Scientist: The target is an RNA 2',3'-cyclic phosphodiesterase from Eubacteriales.

Target sequence: MRLFVAVTLPPIWKDRMDMATYYLRTHTEHCIPTPRGTYHLTLSFIGETDRLRDVIDAMDRVDAAPFTLTSSKIGQFHVKEGDLWWMGMEPTPALLDIQSRLDASLQEAGFDIGGKPYVPHASLARQVVPTPDLDVEELQRLLPPMSFQVNYLTLFRSDWDRGNLFYTPLHRHMLQISTEK

Starting minibinder: GYTIEELEALVPENHQEAYDALEAIVRYVRDNKLTEAEKDRLETALLRISEQVGGDADPYIVQFYVYAAQ

The two are predicted to dock like this:
Amino acid sequence: MRLFVAVTLPPIWKDRMDMATYYLRTHTEHCIPTPRGTYHLTLSFIGETDRLRDVIDAMDRVDAAPFTLTSSKIGQFHVKEGDLWWMGMEPTPALLDIQSRLDASLQEAGFDIGGKPYVPHASLARQVVPTPDLDVEELQRLLPPMSFQVNYLTLFRSDWDRGNLFYTPLHRHMLQISTEK
Amino acid sequence: GYTIEELEALVPENHQEAYDALEAIVRYVRDNKLTEAEKDRLETALLRISEQVGGDADPYIVQFYVYAAQ
């Protein structure tokens, strides 16, 4: 099974992201918008494994408090044939710490994790070829800075149904204020 | 390991083969110094294969871009 650990986004964020992906669809020669059901912030990409219990145990060893996730500016990775457009996340110390500790826990469990730069983002569309009338400032106004408290991490499996990708939640790791034991 | 010609020739027939091919390309870019022409060839192969995995292409595209800039 193909696994990754992510932060799920609130419905209000997804509503705004749908407005942004609709704007992209109508101001590009081509793009593939991210479906609403697949919006997320990835923390750790594990890939193909049959070691589900070990992944769950690694997630549950991350002893971290709930934290505020804040969206940032829309960005692009400039890719041949069409850009990847995304909503950025503020790389706060809390976000970077929990991401780093999750990678470390997975590495200690024997997964080939880490050594990759972390760019916190949620994809909006791929293969984006803008038309001249695309106004980045107008698009950005559809995605004002948003914040919410992250209370849990989710383990997802990538699944396919009739050629369509979807993500199945397999486990949630609840964040809590550290107890000294 | 793979040569660039072998990576370019990959034609995955299912999702698992596509994921494996993307991993092989990204790993090659990580582990080798490449000319700009070689980067362009592997980028073309990566993007062609990426169509087969939908939104799961994201981590491979990001990793390729990051490693190719090094």
């Amino acid at each position: 099974m193909r696994l990754f650990v992510a932060v799920t986004l609130p419905p209000i964020w997804k509503d705004r992201m749908d407005m942004a992906t609709y704007y992209l669809r109508t101001h590009t020669e081509h793009c593939i918008p991210t479906p609403r059901g697949t919006y997320h912030l990835t923390l750790s990409f594990i890939g193909e494994t049959d070691r589900l219990r070990d992944v769950i145990d690694a997630m549950d060893r991350v002893d971290a408090a709930p934290f505020t996730l804040t969206s940032s500016k829309i960005g692009q990775f400039h890719v041949k044939e069409g850009d990847l457009w995304w909503m950025g996340m503020e790389p706060t110390p809390a976000l970077l710490d929990i991401q780093s500790r999750l990678d470390a826990s997975l590495q200690e469990a024997g997964f080939d994790i880490g050594g990759k730069p972390y760019v916190p983002h949620a994809s909006l569309a791929r293969q984006v070829v803008p038309t001249p009338d695309l106004d980045v400032e107008e698009l950005q106004r559809l995605l004002p800075p948003m914040s919410f408290q992250v209370n849990y991490l989710t383990l997802f499996r990538s699944d396919w149904d009739r050629g369509n990708l979807f993500y199945t939640p397999l486990h949630r790791h609840m964040l809590q204020i550290s107890t000294e034991k | 390991g793979y040569t660039i010609e072998e990576l370019e020739a990959l034609v995955p027939e299912n999702h698992q083969e596509a994921y494996d091919a993307l991993e092989a390309i990204v790993r090659y870019v990580r582990d080798n110094k490449l000319t700009e022409a070689e980067k362009d060839r592997l980028e073309t192969a990566l993007l062609r294969i990426s169509e087969q995995v939908g939104g799961d292409a994201d981590p491979y595209i990001v990793q390729f871009y990051v490693y190719a800039a090094q």

All structures and binding effects here are computed predictions, with no experimental measurements behind them.

The first step changes the binder's Gln16 to methionine. How does Gln16Met fare?

Colleague: It ranks worse, so the starting design remains the parent, the design each step builds on and is compared with. Both side chains rest against the target's Glu48 from helix 2. A polar amide may suit that charged neighbor better than a greasy methionine does.

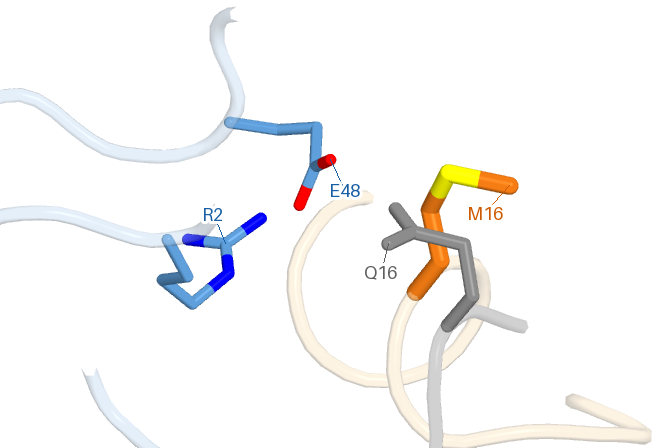
Gln16Met beside the target's Arg2 and Glu48, with the old side chain gray, the new one orange and target residues blue. Only one of the repeated predictions is pictured each time, with dashes for its possible hydrogen bonds; a bond that most other predictions lack is treated as absent in the text.

Scientist: What about His15Arg with Val62Ala?

Colleague: The pair ranks about level with the parent and is not kept. Arg15 in helix 2 still meets the target's Trp160, and Ala62 in helix 4 its Phe77. The binder's Asp40 gains a backbone hydrogen bond to target Lys80, while its Asp58 loses a bond to target His121, perhaps an even trade.

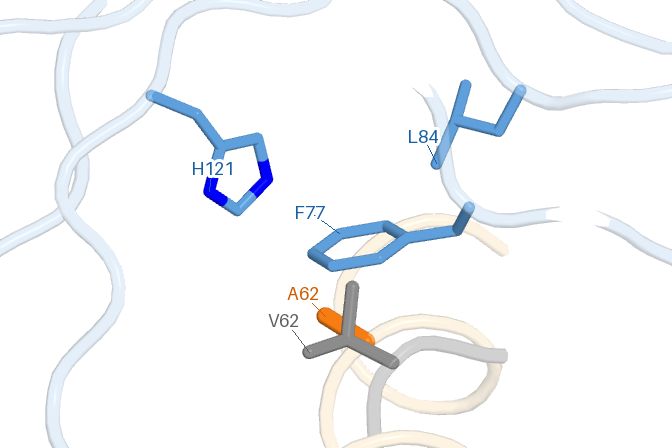
Val62Ala with the target's Phe77, Leu84 and His121.

Scientist: And Leu47Phe with Ile61Val?

Colleague: Together they underperform in silico and are dropped. Leu47 in helix 3 lies against the target's Val79 and Lys80, whereas phenylalanine keeps Val79 but trades Lys80 for Glu81 and Gln127. In helix 4, residue 61 shifts from grazing target Val79 to meeting Leu84, and the binder's Tyr65 gains a hydrogen bond to target His78's backbone. Losing the Lys80 contact may outweigh these gains.

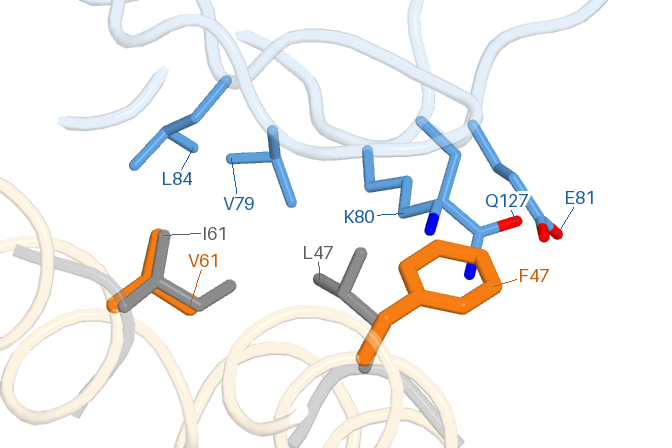
Leu47Phe and Ile61Val among the target's Val79, Lys80, Glu81, Leu84 and Gln127.

Scientist: How do Val53Ala and Tyr67Asp do?

Colleague: They rank far worse, and the binder can no longer be placed reliably. In the parent, Val53 in helix 3 only brushes the target's Trp160 and Leu165, and Tyr67 in helix 4 its Gly115 and Lys116. Such light contacts don't explain so large a drop.

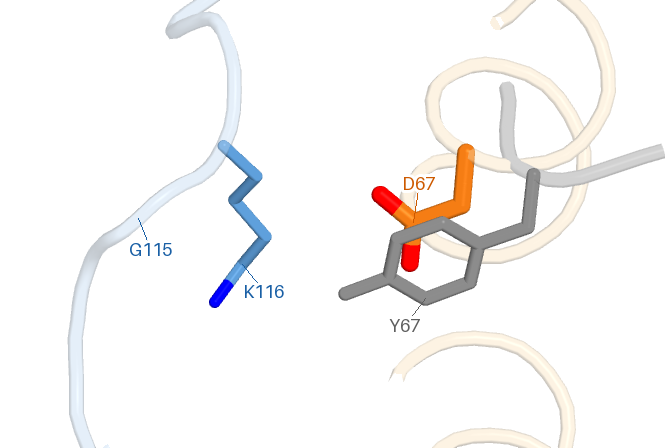
Tyr67Asp near the target's Gly115 and Lys116.

Scientist: Next, His15Trp with Glu43Lys?

Colleague: That is expected to hurt greatly, and no trustworthy complex emerges. The parent's His15 touches target Trp160, while its Glu43, in helix 3, lies along target Lys80 and hydrogen-bonds to that residue's backbone. Putting lysine beside lysine could cause repulsion, though the bulky tryptophan may also be responsible.

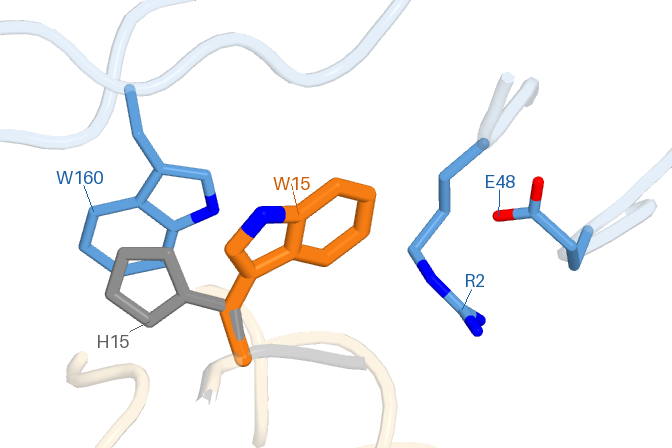
His15Trp, overlaid on the parent's pose, near the target's Arg2, Glu48 and Trp160.

Scientist: What happens with His15Pro and Tyr67Leu?

Colleague: The variant ranks far below the parent. Pro15 retains the contact with target Trp160, which the binder's Val53 now joins, and Leu67 skims target Lys116 and Pro117. The contacts offer little explanation. Proline can disturb a helix, but that is only a guess here.

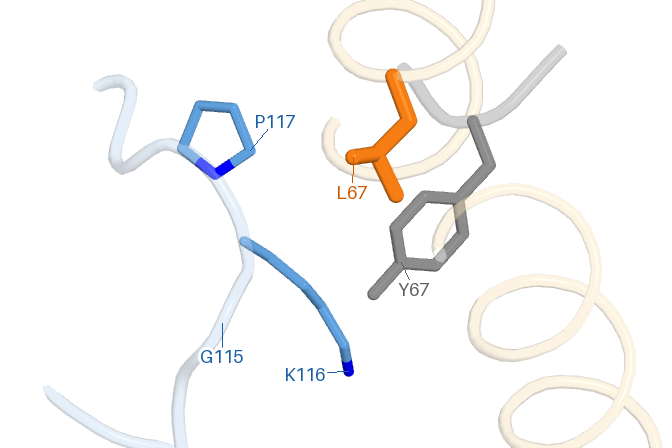
Tyr67Leu beside the target's Gly115, Lys116 and Pro117.

Scientist: And His15Glu with Val62Ala?

Colleague: It underperforms badly in silico, leaving the contacts with target Trp160 and Phe77 uncertain. Val62Ala was tolerated alongside Arg15, so the comparison points to glutamate. Negative charge may be unwelcome near the target's Glu48.

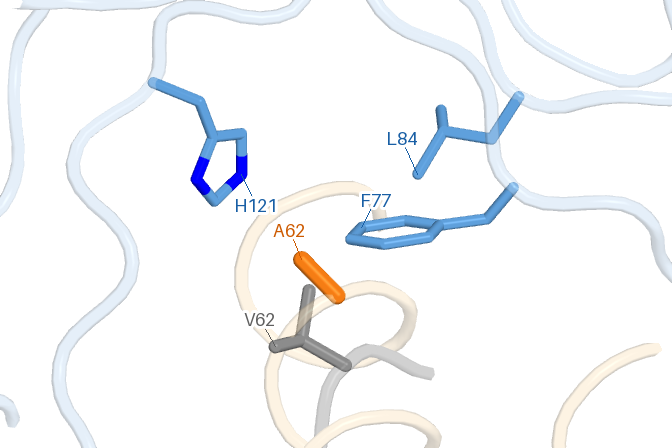
Val62Ala near the target's Phe77, Leu84 and His121.

Scientist: What about Tyr60Asp with Ile61Tyr?

Colleague: These are expected to hurt severely, and the binding mode becomes unclear. In helix 4, the parent's Tyr60 hydrogen-bonds to target Arg2 and leans on Phe45. Aspartate lacks that ring and reach, while tyrosine at 61 may crowd a spot where isoleucine just reached target Val79. Either could account for it.

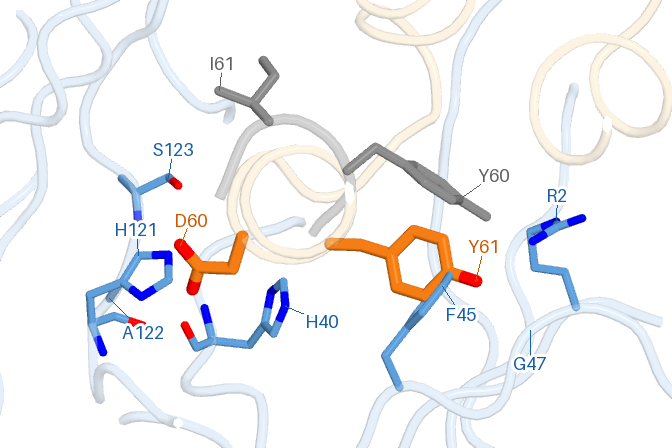
Tyr60Asp and Ile61Tyr, overlaid on the parent's pose, near the target's Arg2, Phe45, His121 and Ser123.

Scientist: How about Glu51Val with Asp58Ser?

Colleague: They rank much worse. Glu51 in helix 3 loses its hydrogen bond to target Gln127, and Asp58 in helix 4 loses its bonds to target His121 and Ser123. Their replacements make only glancing contact, suggesting that at least one of these carboxylates matters.

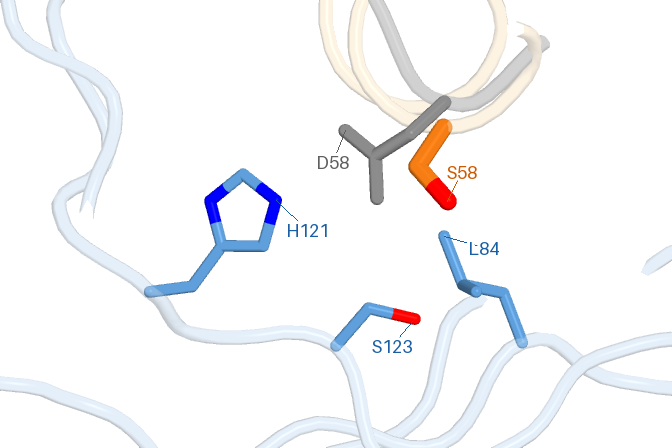
Asp58Ser with the target's Leu84, His121 and Ser123.

Scientist: And Glu43Trp with Tyr60Leu?

Colleague: This pair also falls far behind in the ranking, with no dependable placement. Tryptophan removes the carboxylate beside target Lys80, and leucine lacks the hydroxyl for bonding to target Arg2. Added hydrophobicity apparently cannot make up for that, though the changes can't be separated.

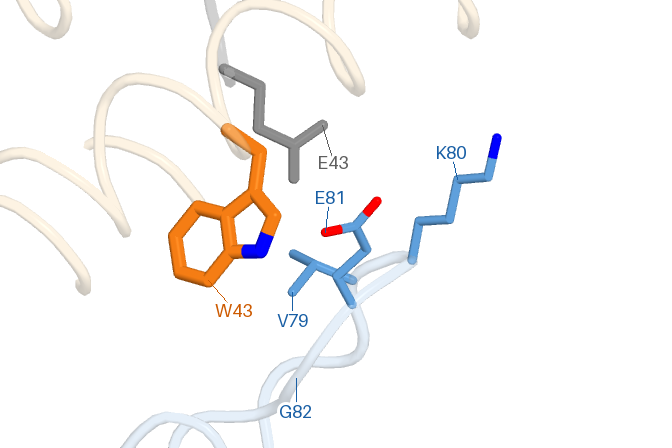
Glu43Trp by the target's Val79, Lys80, Glu81 and Gly82.

Scientist: What do Tyr19Trp and Glu43Asp give?

Colleague: A much worse rank and another unresolved complex, although both changes are conservative. The parent's Tyr19, in helix 2, rests on target Arg2 and hydrogen-bonds to Trp160. Tryptophan may not fit there, or the shorter Asp43 may miss the backbone of target Lys80.

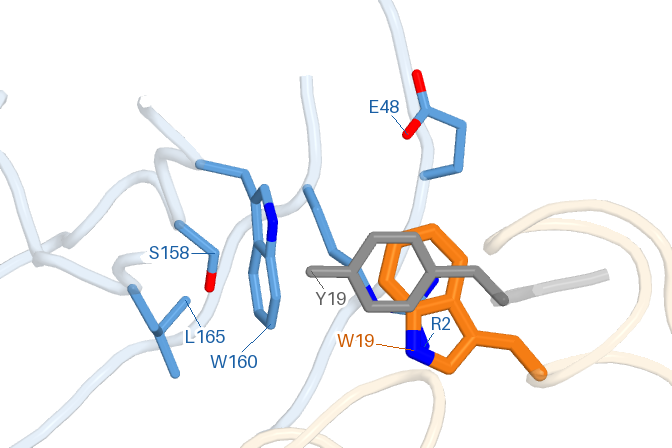
Tyr19Trp near the target's Arg2, Glu48 and Trp160.

Scientist: What about Pro59Ile?

Colleague: It outperforms the parent in silico and takes its place. Like proline, isoleucine meets the target's Phe45 from helix 4. Elsewhere, the binder's Glu23 gains a salt bridge to target Arg2, and its Val66 reaches target Lys116. The branched hydrophobic side chain may fit Phe45 better and let the binder settle closer.

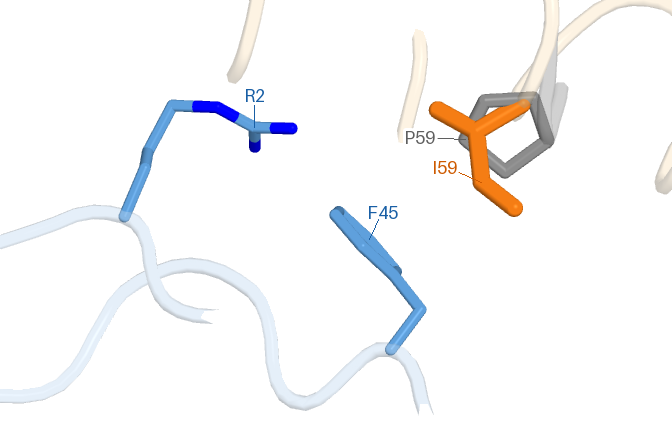
Pro59Ile beside the target's Arg2 and Phe45.

Scientist: On that parent, Glu23Asp with Tyr65Ala?

Colleague: They are expected to help, and both carry forward. Asp23 in helix 2 preserves the salt bridge to target Arg2. In helix 4, Tyr65 lay against target Val79, whereas alanine just grazes Phe77. The binder's Ile61 now nestles against target Val79 and Leu84, and its Asp40 against target Lys80. Removing the ring may make room, but neither change is isolated.

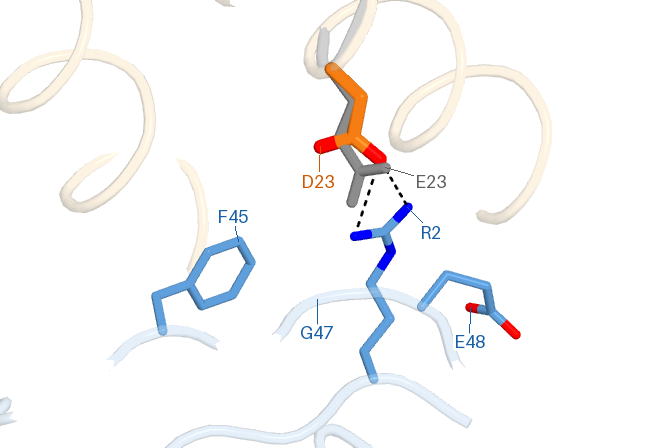
Glu23Asp with the target's Arg2, Phe45 and Glu48.

Scientist: And Gln63Arg with Val66Ile?

Colleague: The design ranks far worse and has no credible docked position. In the parent's helix 4, Gln63 touches target Lys116 and Val66 touches Pro117. Arginine could repel that lysine, or isoleucine could overfill the space.

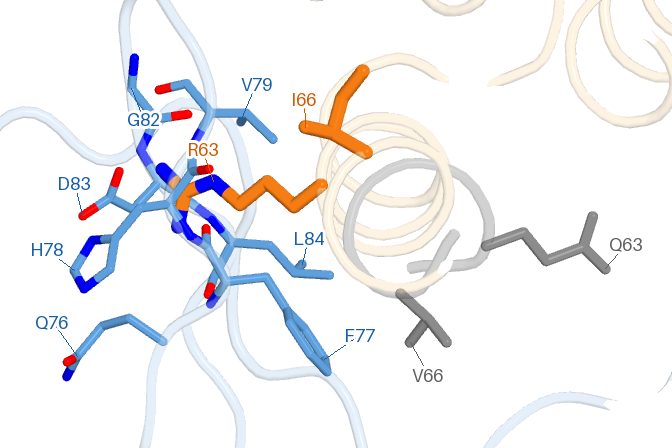
Gln63Arg and Val66Ile, overlaid on the parent's pose, with the target's Phe77, His78, Val79 and Leu84.

Scientist: How does Arg30Tyr do?

Colleague: It makes no appreciable difference in silico, so the parent stays. This helix 2 position exchanges a salt bridge with target Asp112 for contact with Lys116, which the binder's Gln63 stops touching. The salt bridge seems replaceable.

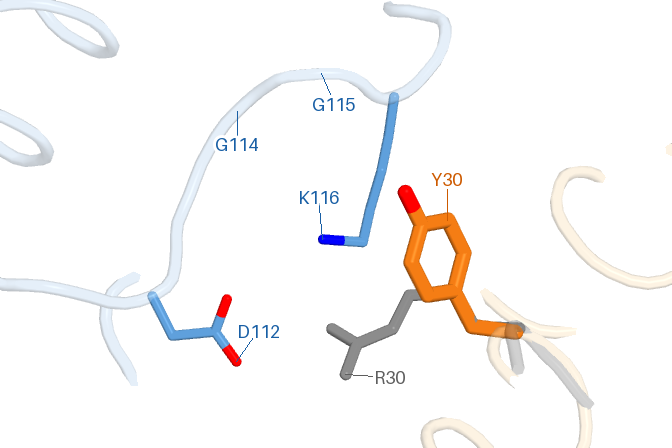
Arg30Tyr near the target's Asp112 and Lys116.

Scientist: And Gln52Met?

Colleague: The rank is essentially unchanged, and it isn't adopted. Either side chain sits at the fringe of target Trp160 from helix 3, probably too far off to matter. The binder's Gln63 again loses target Lys116, without evident cost.

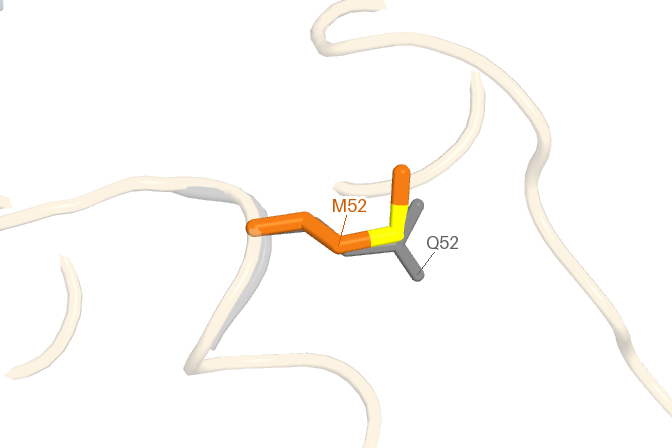
Gln52Met, with no target residue close enough to be drawn.

Scientist: What about His15Arg with Val62Ala on the current parent?

Colleague: This time the pair ranks better and is kept. Arg15 holds the contact with target Trp160, while Ala62 keeps target Phe77 and gives up His121. The binder's Asp58 gains a salt bridge to target Arg126, and its Val66 reaches target Phe77. Its Asp40 swaps packing against target Lys80 for a backbone hydrogen bond, and its Gln63 leaves target Lys116. A smaller residue 62 may let helix 4 sit closer, though Arg15 could contribute. Since the pair was neutral earlier, its benefit appears to depend on the intervening changes.

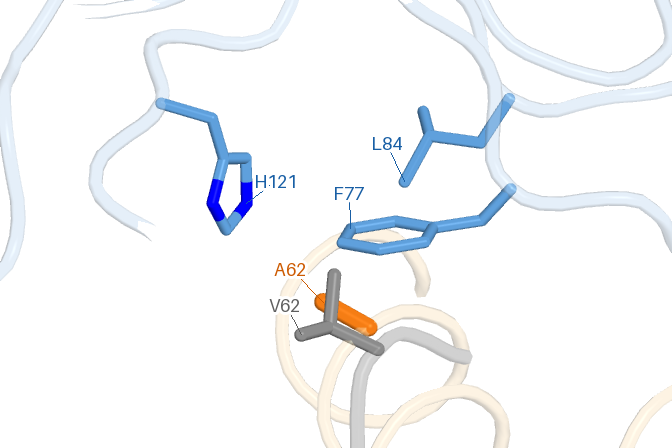
Val62Ala against the target's Phe77, Leu84 and His121.

Scientist: Which design comes out best overall?

Colleague: That one, carrying His15Arg, Glu23Asp, Pro59Ile, Val62Ala and Tyr65Ala. It ranks far better than the start, and its interface is predicted with confidence.

Final sequence: GYTIEELEALVPENRQEAYDALDAIVRYVRDNKLTEAEKDRLETALLRISEQVGGDADIYIAQFAVYAAQ

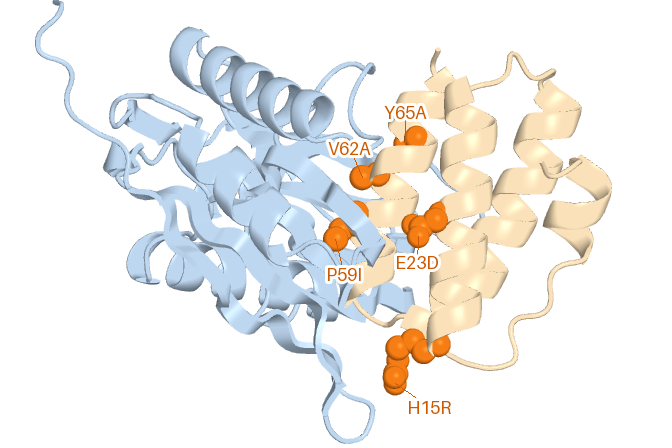
The final complex, target pale blue and binder pale orange, with side chains that differ from the start as orange spheres.

Scientist: So what does this target want from a binder?

Colleague: The predictions favor a helix 4 with closely fitted hydrophobic side chains: Ile59 and Tyr60 against the target's Phe45, Ile61 against its Val79 and Leu84, alanines at 62 and 65 beside its Phe77, and Val66 by its Pro117.

They also favor complementary polar groups around that patch. The binder's Asp23 and Tyr60 engage target Arg2, its Asp58 engages target Ser123 and Arg126, and its Asp56 bonds to target Ser158 and Tyr167. Target Lys80 is held by the binder's Asp40, Glu43, Thr44 and Leu47, and target Trp160 by its Arg15 and Tyr19. Binder positions 30 and 52 look more forgiving.

The predictions argue against methionine at binder position 16 and glutamate at 15. Replacing the binder's Tyr19, Glu43, Asp58 or Tyr60, enlarging its Leu47 or Ile61, or putting positive charge at 43 or 63 also looks risky, although those warnings come from paired changes whose effects cannot be separated.